# Fitting a helical minibinder to the sheet of a YybH family protein

A β-sheet with exposed aliphatic and aromatic side chains, bordered by charged and polar groups, poses a mixed chemical problem: covering the nonpolar surface is favorable, but taking water away from its polar neighbors has a cost. The target, a YybH family protein from an unclassified Sphingobium, presents such a site to helices 3 and 4 of a 77-residue minibinder.

Target sequence: MKTKYTAGLIPIALAFAAPGVSAEVPGSAGQKDLVSAHAAWLARVNANDQVEGVKDFTDDALIVGGEGPIVEGRDAVRDYVAILGGRPGFNVAFDLERATVSSDGAIGYVIGSAMITSLDSNRRRVGGRVRLLTVWRKIDGVWKCYIDAPLSVPS

Starting binder sequence: MKLNSEAMIYLKDFLSGDFDDEEFEKLLKELKDIEGEFNPQEKIVFFILQRLFDFYKKTKDKDLREFLKEIFRAAVD

Co-folded model of the target and the binder:
């Protein structure tokens, strides 16, 4: 009885109290939070979670790139996200190159390589790799995407 | 990134140095007049810079201004 109580509390309490919460440098925590928000955004894109996915953007967000007009504002971003997420097998795989947050913690950017694919009518995976820049703003303690911009089309 | 036009190459060099807001705004206006000559990648970069320049022009915080310059340079790199 007492041995079970002591063993269960000591390992759990030490793990909970010590390693992950208080050890982070504030600037390091800001960059980690931005990277986490970016990853969660892409996970919602891949899951076609349109309701929560639109909340990842600022009210004045824009998507820059590809064919057609610039996508501006929350309603236009919602419609664009729905179209992309509705494509058969739509997937974004991202290789992080850099994430940086301003000294005041209010703005940041993420850059890396994104493999964007879907399935054509013959179930062949088509698409390509782009260099992806996203610019983020921290609004009411929450990272929101302000600019989503594929910068290049890989050869 | 492939920057094919002389004007976009000049913009990249301009962003690598010191510049004032009036010079940058004038350059962006001049580039607007010839944007039909840009390839698709250059058009994307140009639009990002125009949008971010409006934000840059309004901020007085020195550290934030330097951070935004880093983004300008990353967009053309």
């Amino acid at each position: 009885m007492k041995t079970k109580y002591t063993a269960g509390l000591i390992p759990i309490a030490l793990a909970f109290a010590a390693p992950g919460v208080s050890a982070e440098v504030p600037g390091s925590a800001g960059q980690k939070d931005l990277v986490s928000a970016h990853a969660a955004w892409l996970a919602r894109v891949n899951a076609n979670d349109q309701v929560e996915g639109v909340k990842d953007f600022t009210d004045d967000a824009l998507i820059v790139g590809g064919e057609g007009p610039i996508v501006e504002g929350r309603d236009a971003v919602r419609d664009y996200v729905a179209i992309l997420g509705g494509r058969p097998g739509f997937n974004v795989a991202f290789d992080l190159e850099r994430a940086t947050v301003s000294s005041d913690g209010a703005i940041g950017y993420v850059i890396g390589s994104a493999m964007i694919t879907s399935l054509d009518s013959n179930r062949r995976r088509v698409g390509g790799r782009v260099r992806l820049l996203t610019v983020w703003r921290k609004i009411d303690g929450v990272w929101k995407c302000y600019i989503d911009a594929p910068l290049s089309v890989p050869s | 990134m492939k920057l094919n036009s002389e004007a976009m190459i000049y913009l990249k060099d301009f962003l690598s140095g010191d510049f004032d807001d009036e010079e940058f705004e004038k350059l962006l206006k001049e580039l607007k007049d010839i944007e039909g000559e840009f390839n698709p990648q250059e058009k994307i970069v140009f639009f990002i810079l125009q949008r971010l320049f409006d934000f840059y022009k309004k901020t007085k915080d020195k550290d934030l201004r330097e951070f935004l310059k880093e983004i300008f340079r990353a967009a053309v790199d």

All structures and binding outcomes here are computed predictions, not measurements. Each round is compared with the reference, the best design so far, and its substitutions carry forward only if it becomes the new reference. Target residues are labeled as such, and all others belong to the binder.

## The two helices across the sheet

Round 1 introduces Q41E, and predicted affinity is maintained. E41 keeps the contact with target S152 and reaches target V153, hydrogen bonding to its backbone. The added bond brings no evident benefit, and the starting design remains the reference.

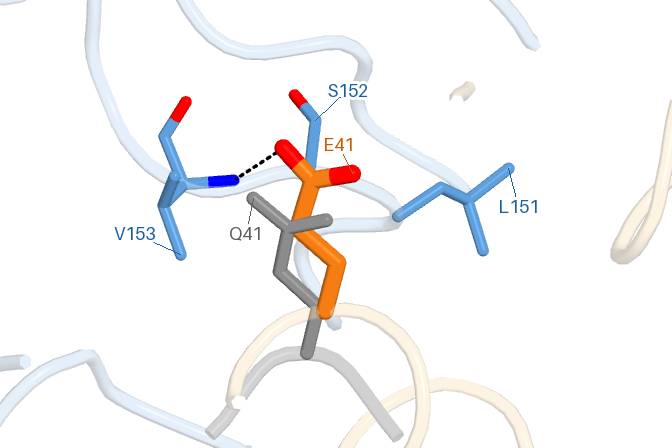
Q41E beside target L151, S152 and V153, with the old side chain gray, the new one orange and target residues blue. In every panel, a dashed line is a polar contact in that particular model; only those that persist from model to model count as bonds in the text.

In round 2, the predicted binding outcome for F67K+A75Y is a loss. F67 covers target T100, V101, S102, I107, G108 and Y109, of which K67 retains only Y109. Where A75 grazes target L133 and L151, Y75 rests against target P150 and L151 and bonds to the proline's backbone. The binder shifts, and E70 loses its hydrogen bond to target Y109. Lysine probably covers this patch poorly, although either substitution could be responsible.

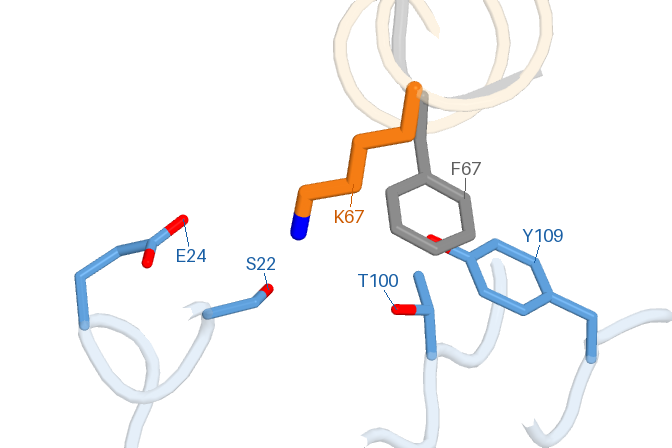
F67K near target S22, E24, T100 and Y109, with the old binder laid onto the new pose.

With R51K in place in round 3, the binder is predicted to outperform the reference, and replaces it. R51 forms a salt bridge with target E72, bonds to the target D60 backbone and touches target L62 and Y146. K51 keeps only target L62 and adds target I147. Nearby, F55 gains target I107, R137 and Y146, so the smaller side chain may let helix 3 settle differently.

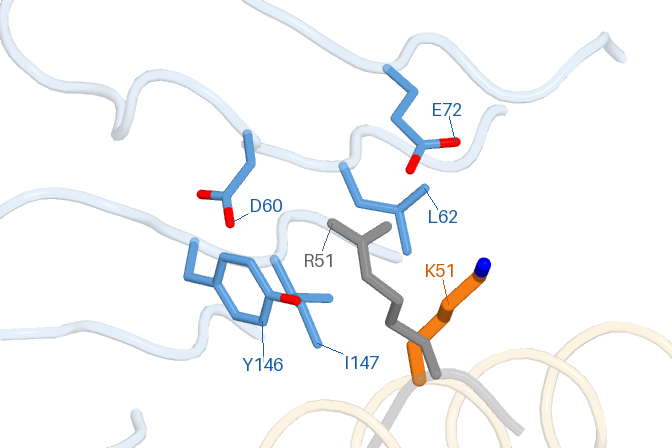
R51K among target D60, L62, E72, Y146 and I147.

In round 4, Q41N is an affinity-neutral change in the modelled complex. The shorter amide stays against target S152, bonds to its backbone and adds target L151. Contacts lost by I48 and F55 may offset these additions, and the substitution is not kept.

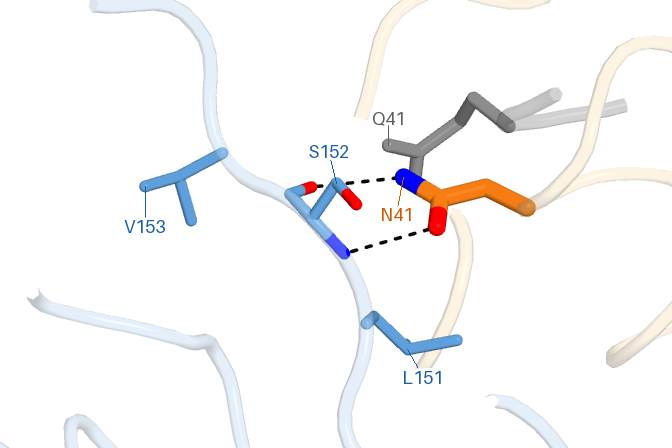
Q41N beside target L151, S152 and V153.

## The patch around target I107 and Y109 and its borders

Round 5's F55V+F67L+I71F variant looks, in prediction, like a far worse binder than the reference. V55 keeps target I107 but loses target R137 and Y146, L67 holds only target Y109, and F71 leaves that tyrosine while retaining target L133. The binder also moves. Redistributing aromatic bulk may spoil the fit, but no substitution is isolated.

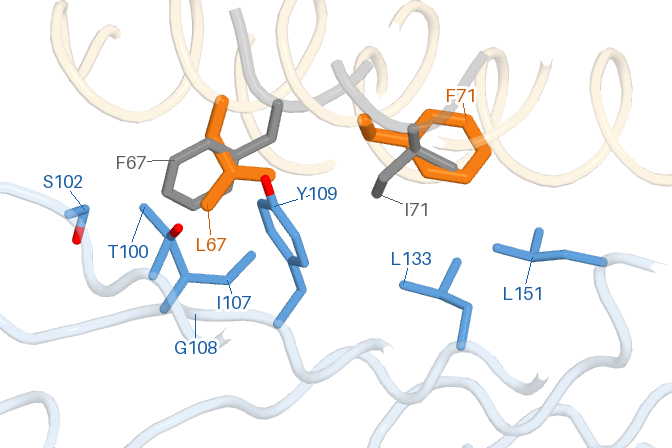
F67L+I71F with target T100, S102, I107, Y109 and L133.

Round 6 introduces D61S+F67M+I71A, and predicted affinity worsens sharply. S61 removes a negative charge near target D104 but gives up target I107. M67 no longer reaches target T100 and V101, while A71 loses target Y109 and only skims target L133. Thinner nonpolar coverage plausibly outweighs any relief of repulsion.

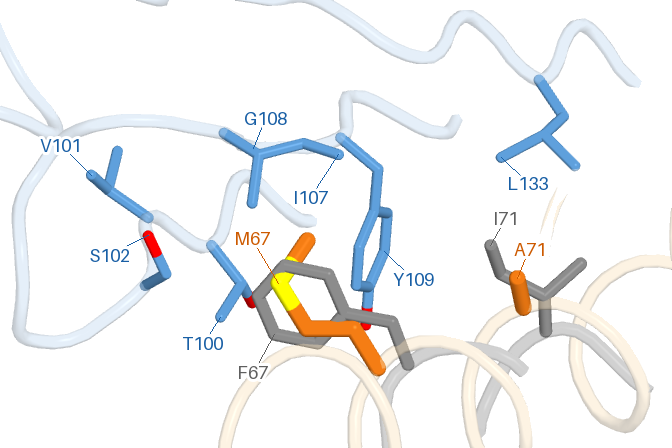
F67M+I71A with target T100, V101, I107, Y109 and L133.

For L64V+F67L in round 7, the computed binding outcome is a loss. Both smaller side chains keep their partners: target I107 for V64, and target T100, V101, S102, I107 and Y109 for L67. These contacts do not explain the result, although elsewhere F55 separates from target R137 and Y146.

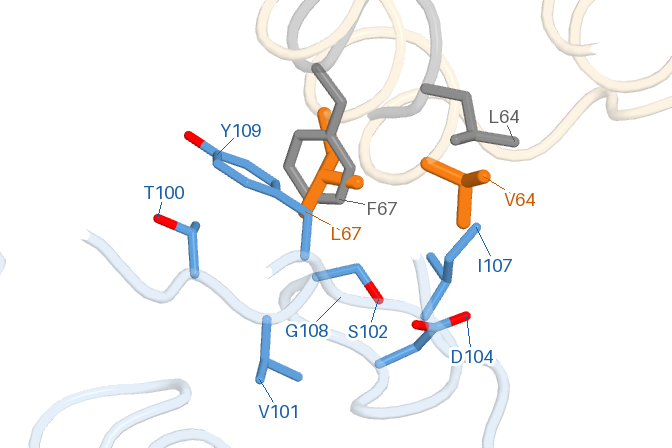
L64V+F67L with target T100, V101, S102, I107 and Y109.

Carrying F47L+D63Y in round 8, the binder is predicted to match the reference, which stands. L47 keeps target I70 but loses target V64, and Y63 leans on target S103 without the aspartate's hydrogen bonds to it. Neither the ring at 47 nor those bonds appear essential in this combination.

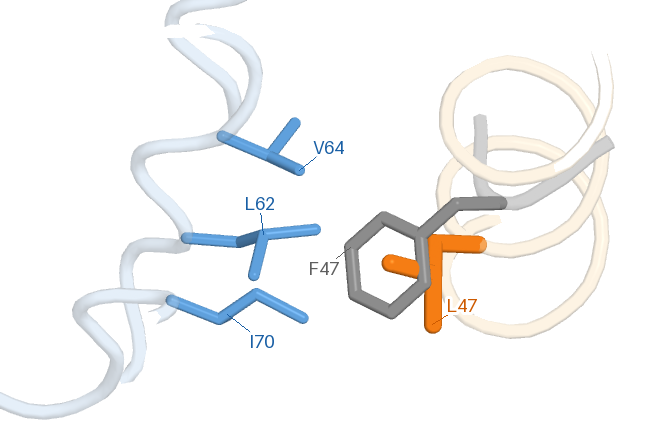
F47L beside target L62, V64 and I70.

In round 9, F55M+D63G+I71Y is a strongly affinity-reducing change in the modelled complex. M55 exchanges target R137 for target V135, G63 lets go of target S102 and S103, and Y71 meets target L151 in place of target Y109 and L133. Together with round 5, this suggests that a ring fits poorly at 71, though both rounds also alter other positions.

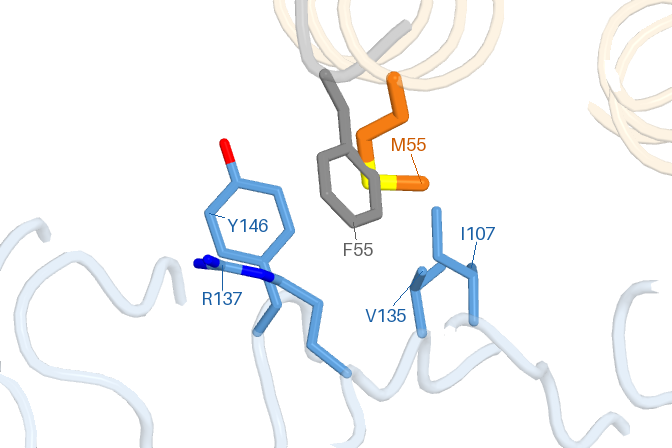
F55M among target I107, V135, R137 and Y146.

Round 10's Q41N+F55Q+D63A variant looks like a better binder in prediction and becomes the reference. N41 again bonds to the target S152 backbone. Q55 trades the ring's close contacts for glancing ones with target D60, R137 and Y146, and A63 lies against target D104 instead of bonding to target S103. Glutamine may suit this charged border, and alanine removes an acid near another acid. Because Q41N alone is neutral, the gain probably involves one or both of its companions.

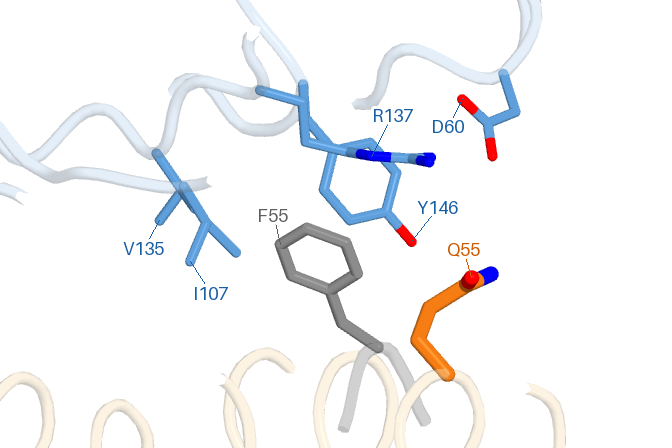
F55Q among target D60, I107, V135, R137 and Y146.

## Helix 3 between target V64 and S152

Round 11 introduces I44R, and predicted affinity worsens. R44 touches target V64, G65 and L151 just as isoleucine does, but brings a charge into nonpolar surroundings without gaining an acidic partner. Desolvation is a likely cost, and F47 also loses target L62.

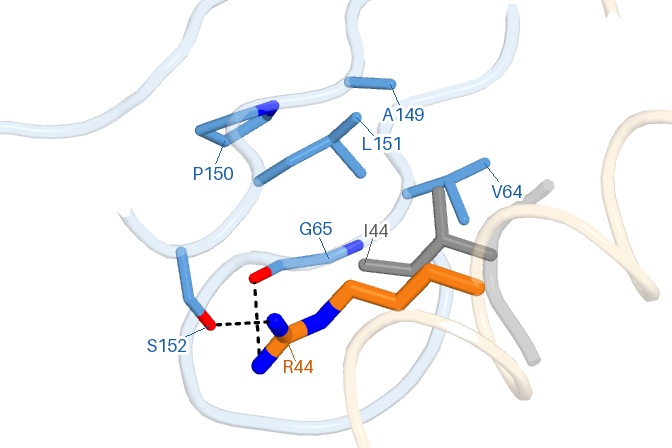
I44R beside target V64, G65 and L151.

The predicted binding outcome for D21E+N41E in round 12 is a large loss. Position 21, on helix 2, makes no lasting target contact in either form. E41 keeps target L151 but loses target S152 and the backbone hydrogen bond. That is the likelier cause, although it is not isolated and glutamate is tolerated here in the starting design.

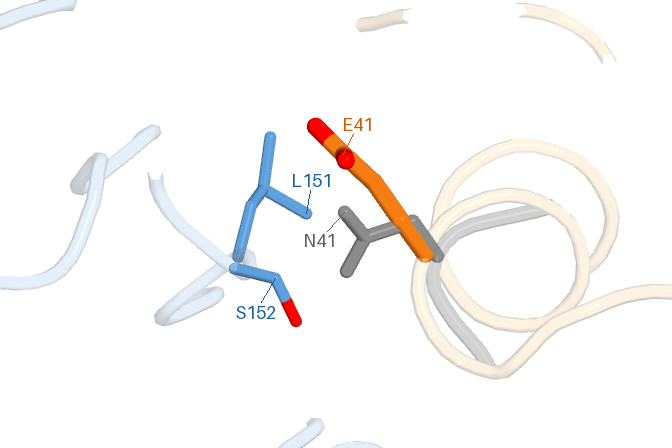
N41E beside target L151 and S152.

With I44A in round 13, the binder is expected to match the reference, which is retained. A44 keeps target V64 but loses target G65 and L151. I48 now also reaches target V64, perhaps compensating for the missing bulk.

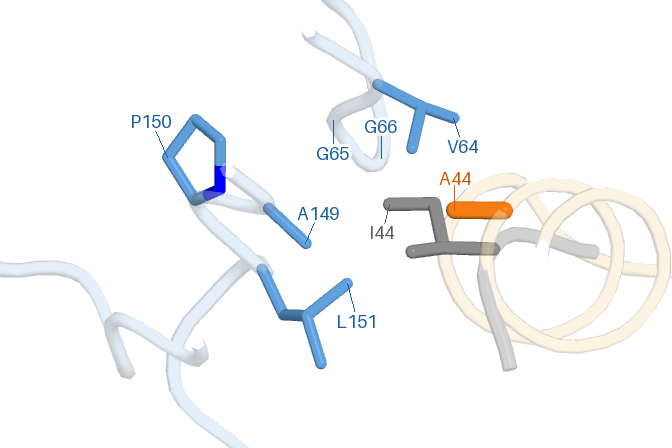
I44A beside target V64, G65 and L151.

In round 14, I44T+D77E is an affinity-neutral change in the computed complex. T44 retains target V64 and L151 and bonds to the target G66 backbone. At the binder's end, E77 replaces a faint contact with target R131 by a salt bridge to target R98. These polar pairings may only repay the cost of displacing water, and neither substitution is kept.

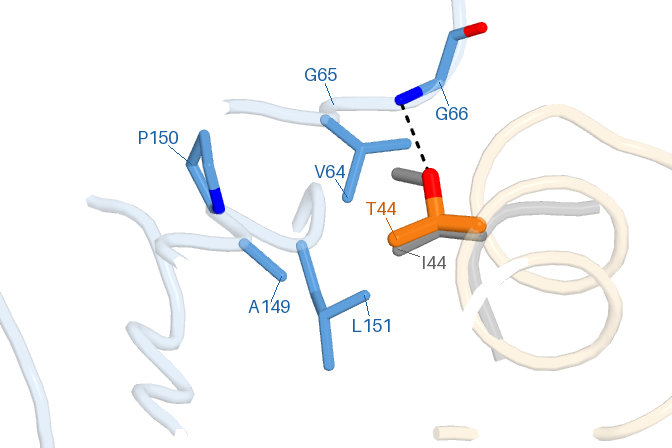
I44T beside target V64, G65, G66 and L151.

Round 15's N41T+I44L+A75Y variant is predicted to be a far worse binder than the reference. T41 disengages from target L151 and S152, and L44 also loses target L151. Y75 lies against target L133 and L151 but lacks the backbone hydrogen bond from A75 to target R131. Losing bonds on both helices may contribute.

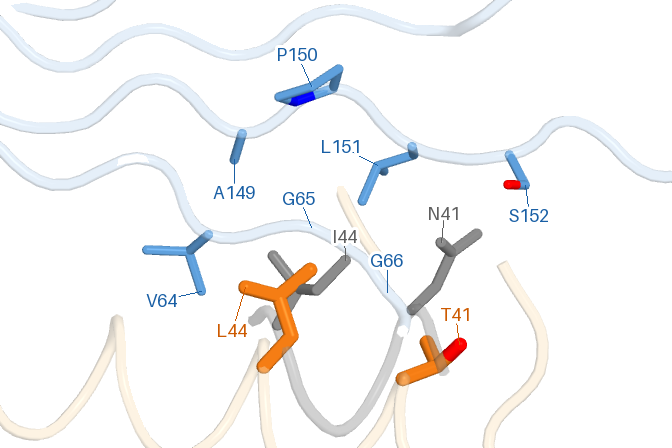
N41T+I44L with target V64, G65, L151 and S152.

Round 16 introduces I44V+K51N+L64A, and predicted affinity worsens. V44 loses target G65, N51 only brushes the target L62 that lysine rests on, and position 64 remains marginal to target I107. Since 44 tolerates alanine and threonine, shortening K51 or L64 is the more plausible cause.

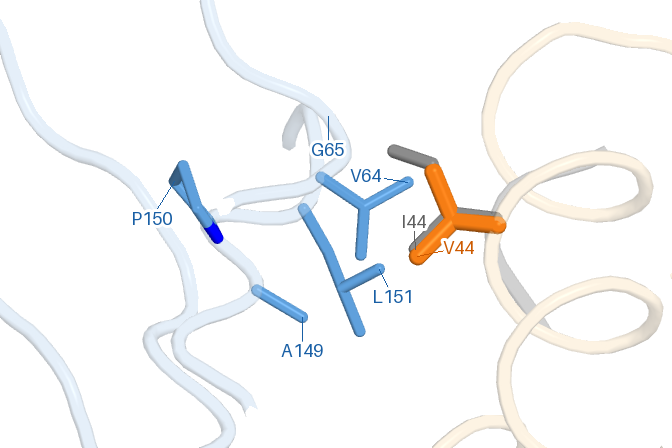
I44V beside target V64, G65 and L151.

With I48V+I71A in round 17, the binder is predicted to outperform the reference, and both substitutions are kept. V48 retains target I147 and adds target L133. A71 keeps target Y109 but releases target L133 and V135, while F67 gains target V135 and V45 gains target L151. Smaller side chains may let the helices sit closer to the sheet. I71A also occurs in the large loss of round 6, so its effect may depend on neighbors such as F67.

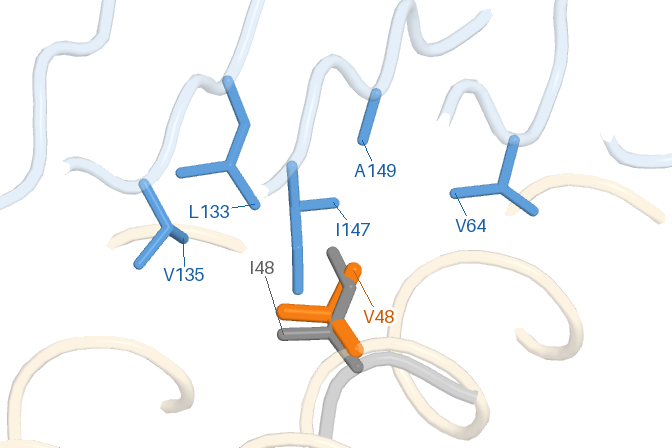
I48V among target V64, L133, V135, I147 and A149.

## The interface as a whole

The best design carries Q41N+I48V+R51K+F55Q+D63A+I71A. It is predicted to bind far better than the start, with a confidently modelled interface.

Final binder sequence: MKLNSEAMIYLKDFLSGDFDDEEFEKLLKELKDIEGEFNPNEKIVFFVLQKLFDQYKKTKDKALREFLKEAFRAAVD

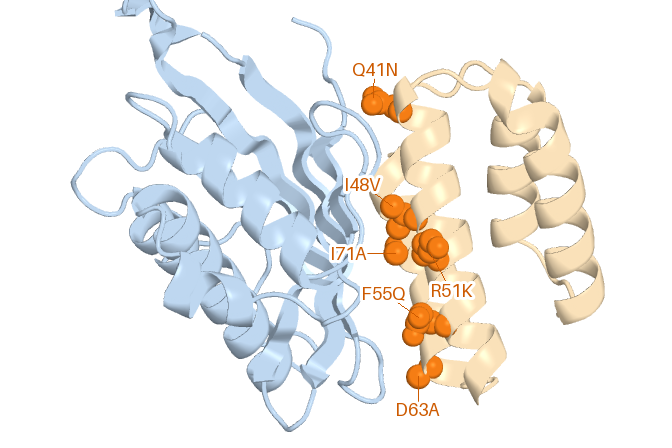
The final complex, with the target pale blue, the binder pale orange and side chains that differ from the start as orange spheres.

On helix 4, the predictions favor phenylalanine at 67, spread over target S102, I107, G108, Y109 and V135. Every variant replacing it fares worse, though none changes it alone. Alanines at 63 and 71 suit the best combination. E70 bonds to target R98 and Y109, and the backbones of A74 and A75 bond to target R131.

On helix 3, they favor uncharged side chains at 44, 47 and 48 over target L62, V64, I70, L133 and I147, with little need for bulk at 44. Lysine is preferred to arginine at 51, the only gain traced to a single substitution. Amides fit the borders, with N41 bonding to the target S152 backbone and Q55 to target R137.

The predictions disfavor arginine at 44 and, on the weaker evidence of combined substitutions, rings at 71 or 75 and the removal of N41's hydrogen bond once it is in place. Overall, they favor a well-fitted nonpolar center over simply adding hydrogen bonds or salt bridges.